User: The target is ribosomal RNA large subunit methyltransferase H from a Gemmatimonadota bacterium.

Target sequence: MKLRVVAVGRLRAGYARSAAQDYLARVNRYLPCRVVEVREVGDADPGRSVAVESRRLREAEPAGESFRVALDVEGEAWSSARFARFFGERMTYGGGDVAFLVGGAWGLDAALAREADLRLSLSRMTFPHDLARVLLLEQIYRALTILRGEPYHK

Starting minibinder: SSREEAQAEMRRILRELIASGDYSEEAVRAPLEGPNERAFEEAGISDEELREEQLADVVGMMARFLRHLDELEEAERRQ

Folding the sequences together gives this model.
Amino acid sequence: MKLRVVAVGRLRAGYARSAAQDYLARVNRYLPCRVVEVREVGDADPGRSVAVESRRLREAEPAGESFRVALDVEGEAWSSARFARFFGERMTYGGGDVAFLVGGAWGLDAALAREADLRLSLSRMTFPHDLARVLLLEQIYRALTILRGEPYHK
Amino acid sequence: SSREEAQAEMRRILRELIASGDYSEEAVRAPLEGPNERAFEEAGISDEELREEQLADVVGMMARFLRHLDELEEAERRQ
């Protein structure tokens, strides 16, 4: 099983890049994981931005069949234990790869969110989209440490 | 827009927490209470227990992130 995080835009802040790189390295000790960045749309029209960015996300998803997880503020809010169980279930039942879809500043288009196999919420609060990617990687790492029964600080 | 304002607010909160270096539960929780309340109001959800539970989850996630940043900075300082 391989993981892919498909995310809109670059991480501009040095602290965000450093944290994302470190969490990604930690995740890779458990499962192969890549982050694929797609170009964000820098215009003032939210509808056009969402549509173009969501198309770019679809194009960057794994070529084969994958379990698609859309990051969506209206999605399910799982405990770390539940998220760990998700990884265990995917690995046990041979479900193939898992792709996490992280939208840009205006989120994912509604069709993409509805098509996803799971809509996952980090919180009801609106995070900047680059921060959401970093927090997702931390949550994946935390879930994998729980699945393996390994310590992870506080 | 309301979305842009919420994102800008969160960026300000993050910058202030990083600058303060105080990522105790209390220090992280306080600035997140307002945004959390507004998010639940906008969703039309009045369940106080759920609101508090989700706030605690975000506080934990943010505190772990901030501690990680502090550890990276400390390691750089020793080089």

Expert: All structures and binding effects here are inferred by computation, not observed in experiments.

User: The first candidate changes the binder's phenylalanine 40 to histidine. Phe40, in helix 2, rests against the target's Arg124. What happens?

Expert: The predicted effect is strongly negative, and no reliable binding arrangement emerges. Histidine is smaller and more polar, so it probably makes a poorer surface for the arginine to lie on.

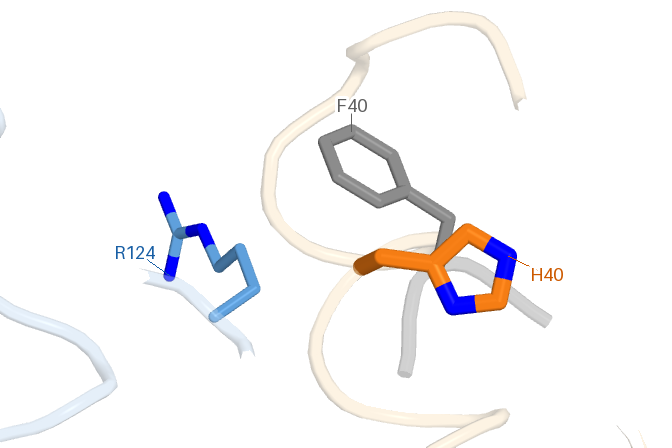
Phenylalanine 40 to histidine, overlaid on the earlier complex by Arg124, with the old side chain gray, the new one orange and target residues blue. Throughout, dashed lines are the polar contacts of just the one model drawn; the text counts only contacts that most of the models share.

User: What about glycine 60 to glutamate? Gly60, in helix 3, has no consistent contact with the target.

Expert: Computed binding goes down sharply, leaving the binder's placement uncertain. No lost glycine contact explains this, though a long, charged side chain may disturb its neighbors.

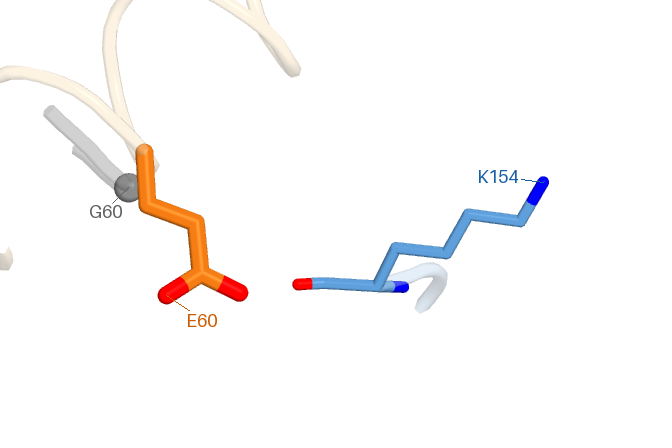
Glycine 60 to glutamate, overlaid near the target's Lys154.

User: And phenylalanine 65 to lysine? This helix 3 ring touches the target's Tyr15, Ala19, Leu131 and Val134.

Expert: That is computed to be highly unfavorable, with no dependable model of the complex. The patch is largely hydrophobic, and lysine likely brings a charge into it while losing the ring's fit.

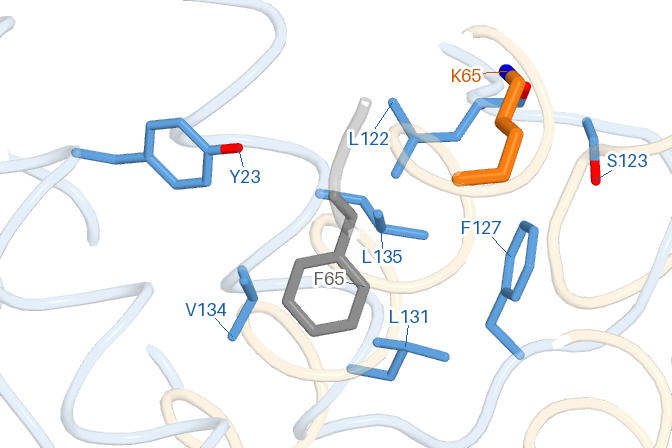
Phenylalanine 65 to lysine, overlaid among target residues including Phe127, Leu131 and Val134.

User: Suppose we combine glutamate 4 to tyrosine, leucine 14 to alanine, leucine 32 to arginine and leucine 72 to glycine. On the target, Glu4 meets Trp106, Leu14 meets Tyr15 and Leu131, Leu32 grazes Met125, and Leu72 meets Ser18.

Expert: The set is predicted to diminish binding greatly, and the binder finds no convincing position. Removing leucines could weaken both the interface and the fold, but no single change can be blamed.

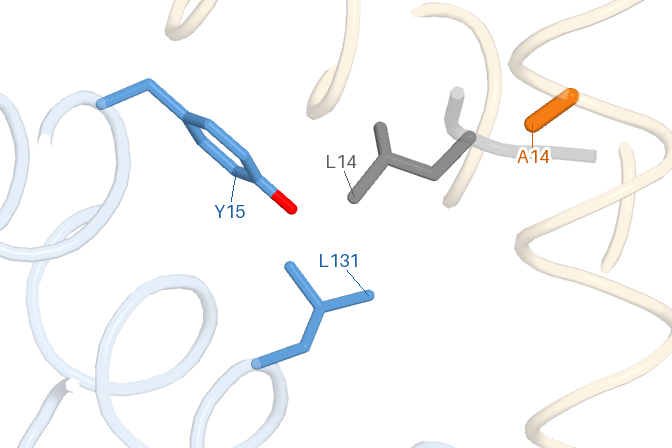
Leucine 14 to alanine, overlaid beside the target's Tyr15 and Leu131.

User: How does arginine 67 to aspartate fare? Arg67, in helix 3, only brushes the target's Lys154.

Expert: Computed binding falls steeply, without a trustworthy bound structure. An acid might seem suited to a nearby lysine, so the contacts offer no explanation. Arg67 may help stabilize its own acid-rich helix.

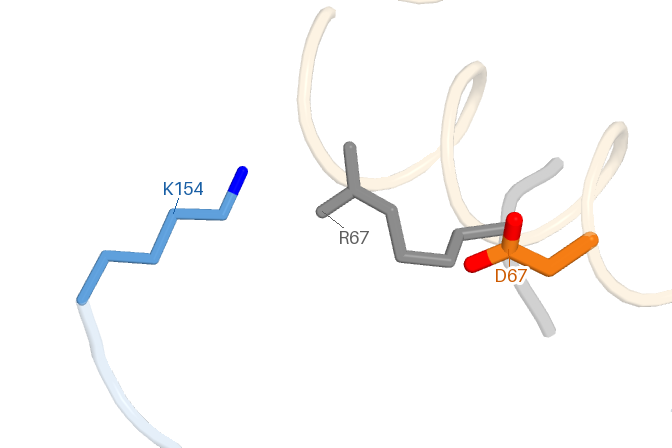
Arginine 67 to aspartate near the target's Lys154.

User: What of phenylalanine 40 to threonine, at the binder's contact with the target's Arg124?

Expert: The predicted effect is very negative, and the docking is again unresolved. Together with histidine, this suggests the position needs a broad, nonpolar ring.

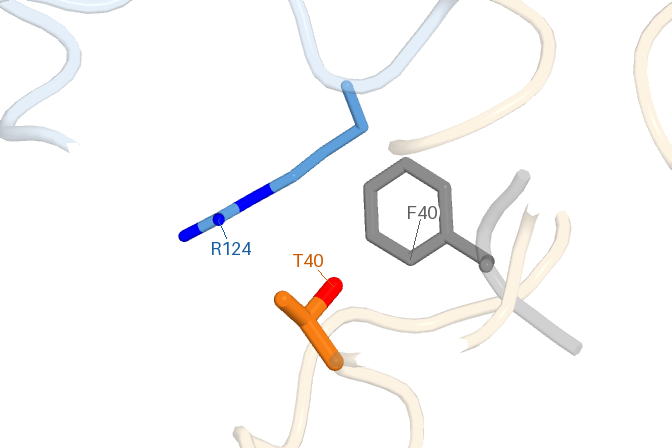
Phenylalanine 40 to threonine, overlaid by the target's Arg124.

User: Next is alanine 6 to glycine. Ala6, in helix 1, makes only glancing contact with the target's Thr126.

Expert: This is predicted to boost binding, and the candidate becomes the current lead. Gly6 skims Thr126 much as alanine does, so the contacts leave the gain unexplained. Losing the methyl group may let the helix settle against that loop.

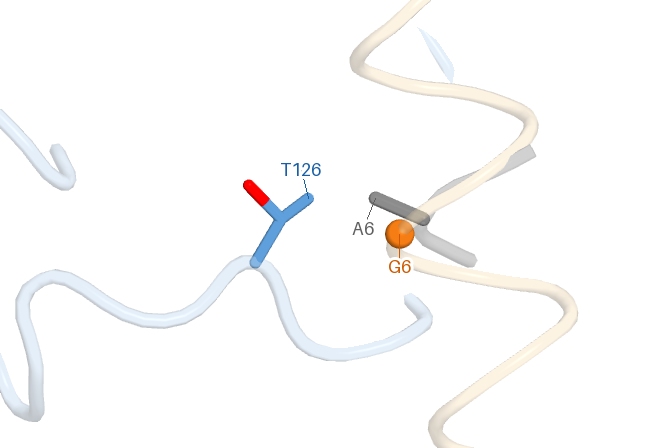
Alanine 6 to glycine beside the target's Thr126.

User: With Gly6 kept, what does histidine 68 to leucine do? His68, in helix 3, touches the target's Ala19, Asp22 and Tyr23, and hydrogen-bonds to Asp22.

Expert: Computed binding goes down. Leu68 still meets Ala19 and Asp22, but the hydrogen bond and the Tyr23 contact vanish. The binder's Arg64 also loses its salt bridge to the target's Glu138. In this setting, new contacts around the target's Ser79 apparently fail to compensate.

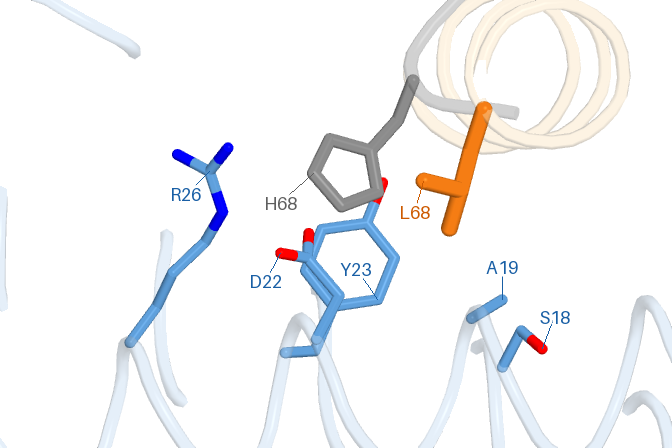
Histidine 68 to leucine by the target's Ala19, Asp22 and Tyr23.

User: And glutamine 54 to lysine? In the current lead, this helix 3 residue touches the target's Ser123 and hydrogen-bonds to the backbone of its Arg124.

Expert: The change is computed to be unfavorable. Lys54 bonds instead to the target's Trp78 backbone and Gln139. Meanwhile, the binder's Arg11 loses a salt bridge to the target's Asp130, and its Leu14 leaves the target's Tyr15 and Leu131. The new bonds may come at the expense of helix 1 in this design.

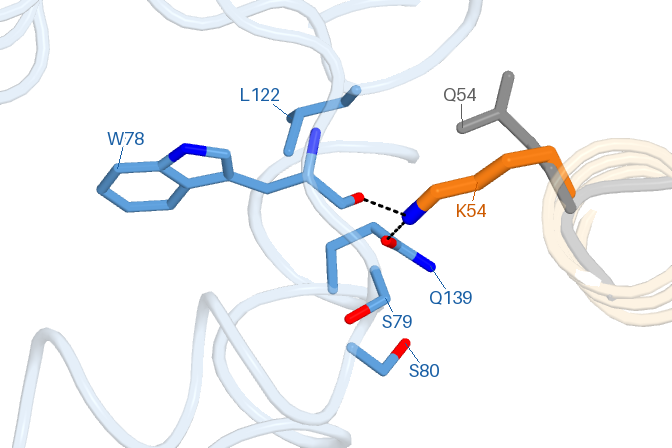
Glutamine 54 to lysine, superimposed near the target's Trp78 and Gln139.

User: Consider valine 58 to tryptophan, arginine 67 to tyrosine, histidine 68 to methionine and leucine 72 to lysine together. Their respective target partners are Met125 and Phe127; Lys154, faintly; Ala19, Asp22 and Tyr23; and Ser18 and Asp22.

Expert: A large negative effect is predicted, with no credible placement. Tryptophan may be too bulky for valine's space, although the other changes could matter as much.

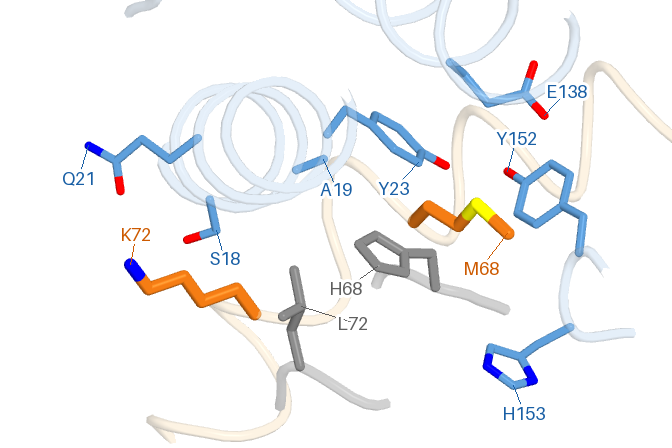
Histidine 68 to methionine and leucine 72 to lysine, overlaid near the target's Ser18, Ala19 and Tyr23.

User: How does glycine 60 to glutamate behave with Gly6 present? Gly60 still has no regular target partner.

Expert: It is predicted to diminish binding. This time Glu60 is modelled forming a salt bridge with the target's Arg142 and touching its Lys154. However, the binder's Arg64 loses the target's Glu138, and its Gln54 loses the target's Arg124 backbone. The added charge pair seems to displace existing interactions.

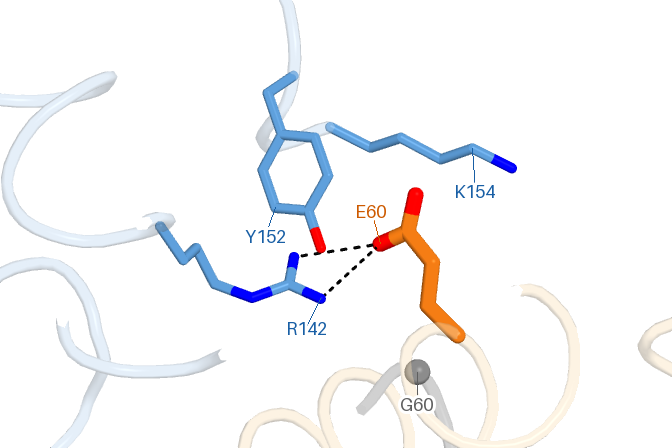
Glycine 60 to glutamate with the target's Arg142, Tyr152 and Lys154.

User: What about glutamine 7 to histidine? Gln7, in helix 1, hydrogen-bonds to the target's Ala105 backbone and lies against its Thr126 and Pro128.

Expert: Computed binding drops heavily. His7 keeps Thr126 and Pro128 and bonds to the backbone of the target's Phe127, but loses Ala105. Glutamine's flexible amide probably links the two target loops in a way the rigid ring cannot.

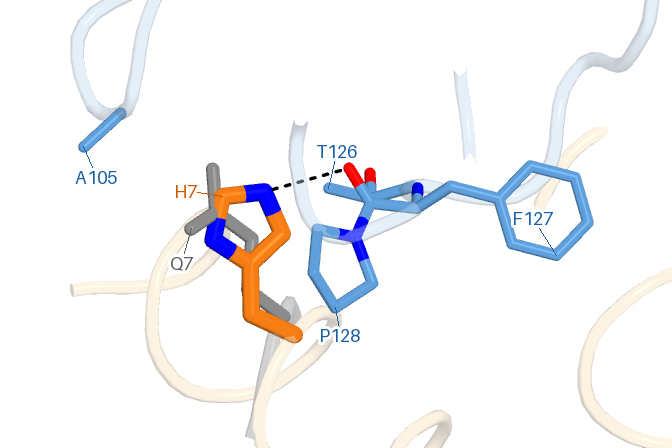
Glutamine 7 to histidine among the target's Ala105, Thr126, Phe127 and Pro128.

User: And arginine 67 to glutamate, where arginine just reaches the target's Lys154?

Expert: This is computed to be strongly unfavorable. Glu67 has no lasting target contact, while the binder's Leu14 loses its hydrophobic partners and its Arg64 loses the bridge to the target's Glu138. As with aspartate, the damage looks indirect, perhaps from upsetting the helix's charge balance.

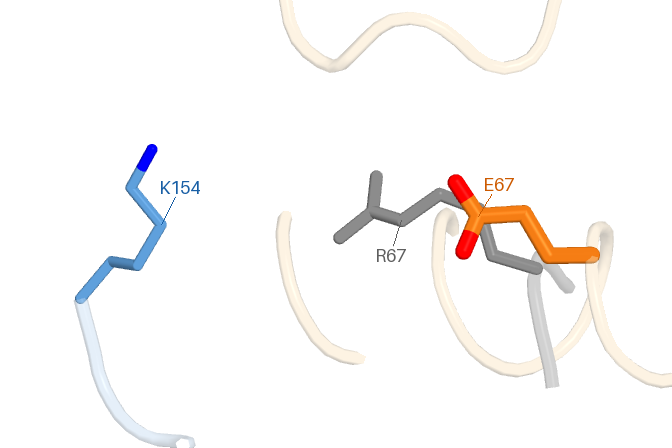
Arginine 67 to glutamate near the target's Lys154.

User: Take methionine 10 to isoleucine, glutamine 54 to lysine, methionine 62 to phenylalanine and leucine 69 to valine. On the target, Met10 touches Met125, Phe127 and Pro128, Gln54 contacts Ser123 and Arg124, Met62 grazes Phe127 and Leu131, and Leu69 meets Tyr15.

Expert: The predicted effect is positive, and all four changes enter the current lead. Ile10 and Val69 keep the same partners, Phe62 brushes the target's Phe127, and Lys54 bonds to its Trp78 backbone and Gln139. The binder's Leu50 and Glu53 gain contacts around the target's Ser79. Since Lys54 alone is computed to be unfavorable, the hydrophobic changes may help accommodate it, but individual credit cannot be assigned.

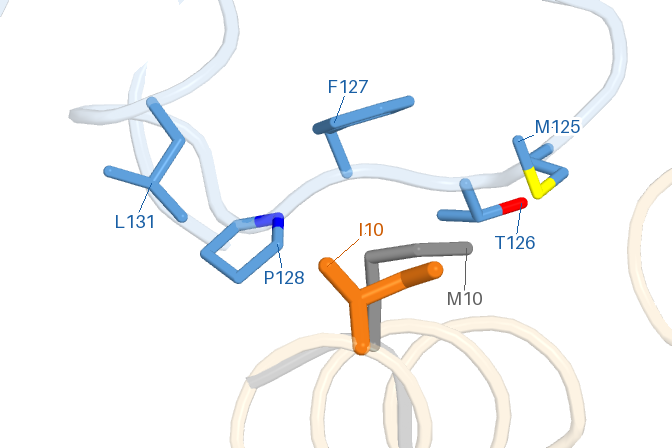
Methionine 10 to isoleucine against the target's Met125, Phe127 and Pro128.

User: From there, what about leucine 32 to lysine, phenylalanine 40 to leucine, valine 58 to leucine and phenylalanine 65 to leucine? Respectively, they graze the target's Met125, touch its Arg124, meet its Met125 and Phe127, and fill its patch around Tyr15 and Leu131.

Expert: Computed binding goes far down, and no well-defined complex results. Losing both rings is a plausible cause, given the earlier single changes, but this candidate does not isolate them.

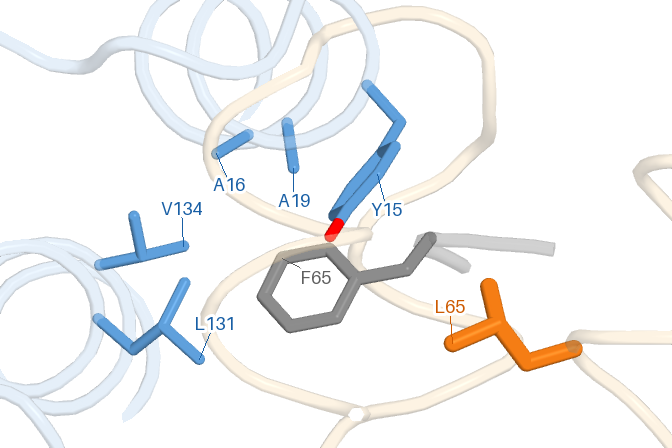
Phenylalanine 65 to leucine, overlaid among the target's Tyr15, Ala19, Leu131 and Val134.

User: What does histidine 68 to leucine do in the current lead? Here His68 touches the target's Tyr15 and Ser18 and hydrogen-bonds to its Asp22.

Expert: Now it is predicted to boost binding, so Leu68 is carried forward. It gives up the hydrogen bond, keeps Tyr15 and Ser18, and adds the target's Ala19. The position now faces Tyr15 rather than Tyr23, which may suit leucine better and explain the reversal.

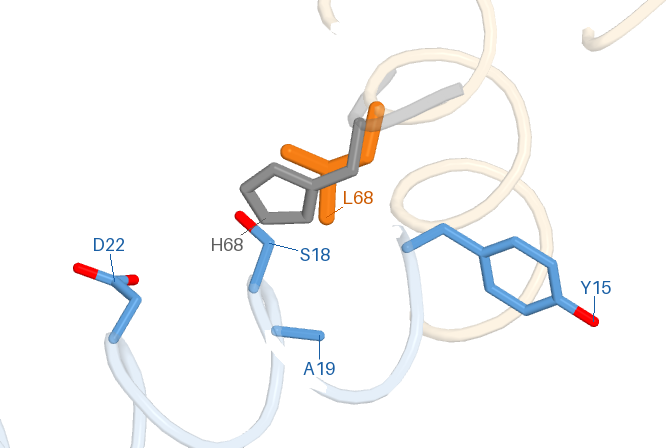
Histidine 68 to leucine by the target's Tyr15, Ser18, Ala19 and Asp22.

User: And phenylalanine 65 to tyrosine? The ring sits against the target's Tyr15, Ala19, Leu131 and Val134.

Expert: The predicted effect is sharply negative. Tyr65 touches the target's Tyr15, Ala16 and Leu131 but loses Ala19 and Val134, and the binder's Leu14 and Ile18 come off Tyr15. Even a hydroxyl seems hard to fit into this nonpolar site.

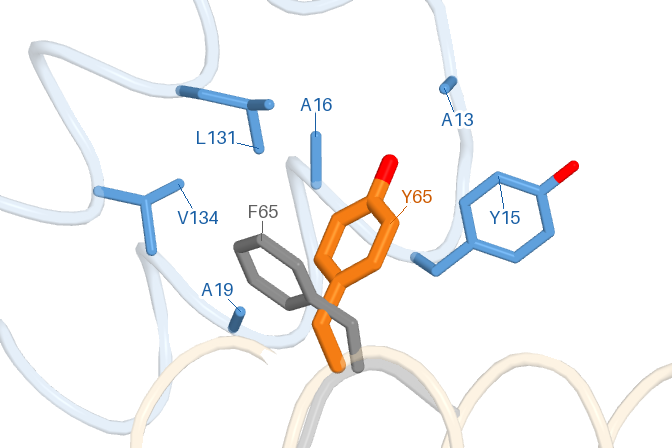
Phenylalanine 65 to tyrosine among the target's Tyr15, Ala16, Ala19, Leu131 and Val134.

User: Consider isoleucine 18 to methionine, alanine 56 to threonine, phenylalanine 65 to methionine and leucine 68 to proline. Ala56 has no stable target contact. The others all touch the target's Tyr15, with Phe65 and Leu68 also meeting its Ala19.

Expert: Together they are computed to be very unfavorable, and the binding geometry is unclear. Proline could break helix 3, and methionine lacks the ring's shape, though their effects cannot be separated.

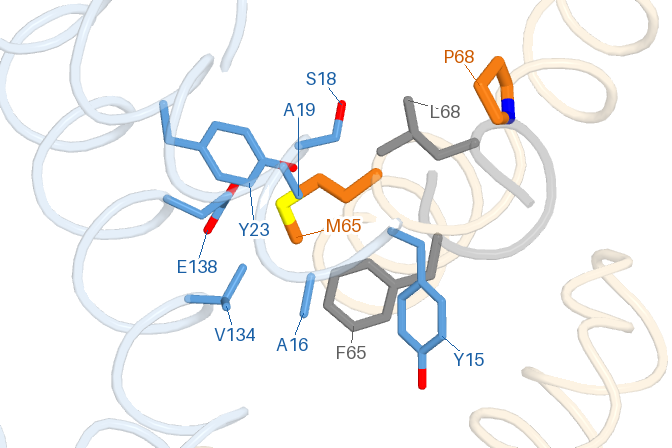
Phenylalanine 65 to methionine and leucine 68 to proline, overlaid near the target's Tyr15, Ala19 and Val134.

User: What about isoleucine 45 to glutamine, aspartate 57 to serine, valine 58 to asparagine and leucine 72 to isoleucine? On the target, Ile45, from a loop, touches Arg124, Asp57 bonds to Gln139 and pairs with Arg142, Val58 meets Met125 and Phe127, and Leu72 meets Gly14.

Expert: This combination is predicted to diminish binding severely, with no reliable fit. It removes a salt bridge and makes hydrophobic contacts polar, and either could contribute.

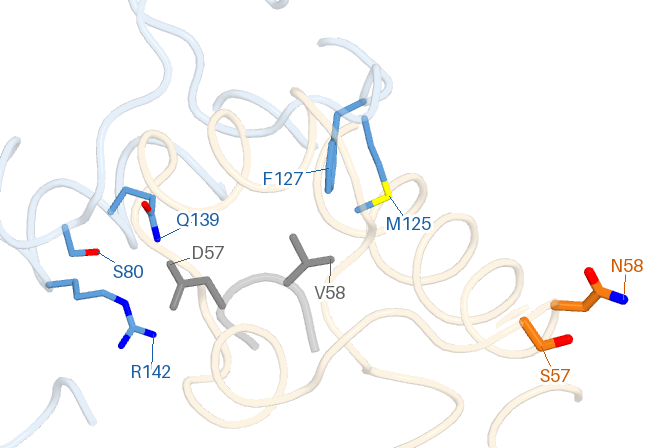
Valine 58 to asparagine and aspartate 57 to serine, overlaid near the target's Met125, Phe127, Gln139 and Arg142.

User: Which design is best overall, and what does this target want?

Expert: The best carries Gly6, Ile10, Lys54, Phe62, Leu68 and Val69. Its computed binding is far above the start's, and its interface is confidently modelled.

Final sequence: SSREEGQAEIRRILRELIASGDYSEEAVRAPLEGPNERAFEEAGISDEELREEKLADVVGMFARFLRLVDELEEAERRQ

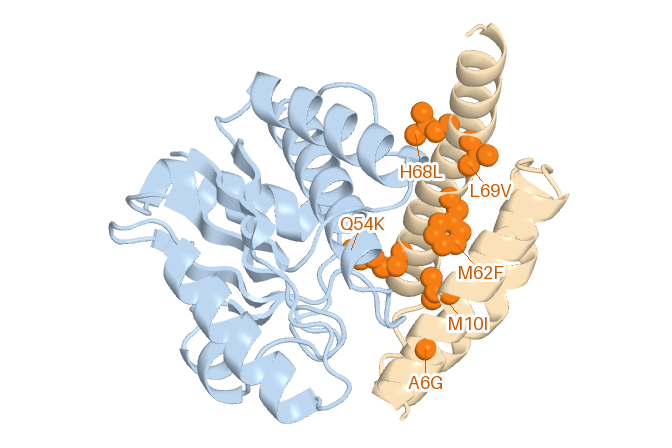
The final complex, with the target pale blue, the binder pale orange and the changed side chains as orange spheres.

The predictions favor a hydrophobic center. The binder's Ile10, Val58, Met61 and Phe62 gather around the target's Phe127, while its Leu14, Ile18, Leu68 and Val69 surround the target's Tyr15. Single changes most clearly support binder Phe65 in the patch by the target's Leu131 and Val134, Phe40 against the target's Arg124, and Gln7 reaching the target's Ala105 backbone.

Polar contacts complete the modelled interface. Binder residues Glu53, Lys54, Asp57 and Arg64 pair with the target's Ser80, Trp78 backbone, Arg142 and Asp22, respectively, though their individual worth is uncertain.

The predictions favor glycine at binder position 6 and argue against polar replacements at 40 or 65, histidine at 7, glutamate at 60 and acids at 67. Lys54 and Leu68 are favored only in the right surroundings, so each new contact must be weighed against those it displaces.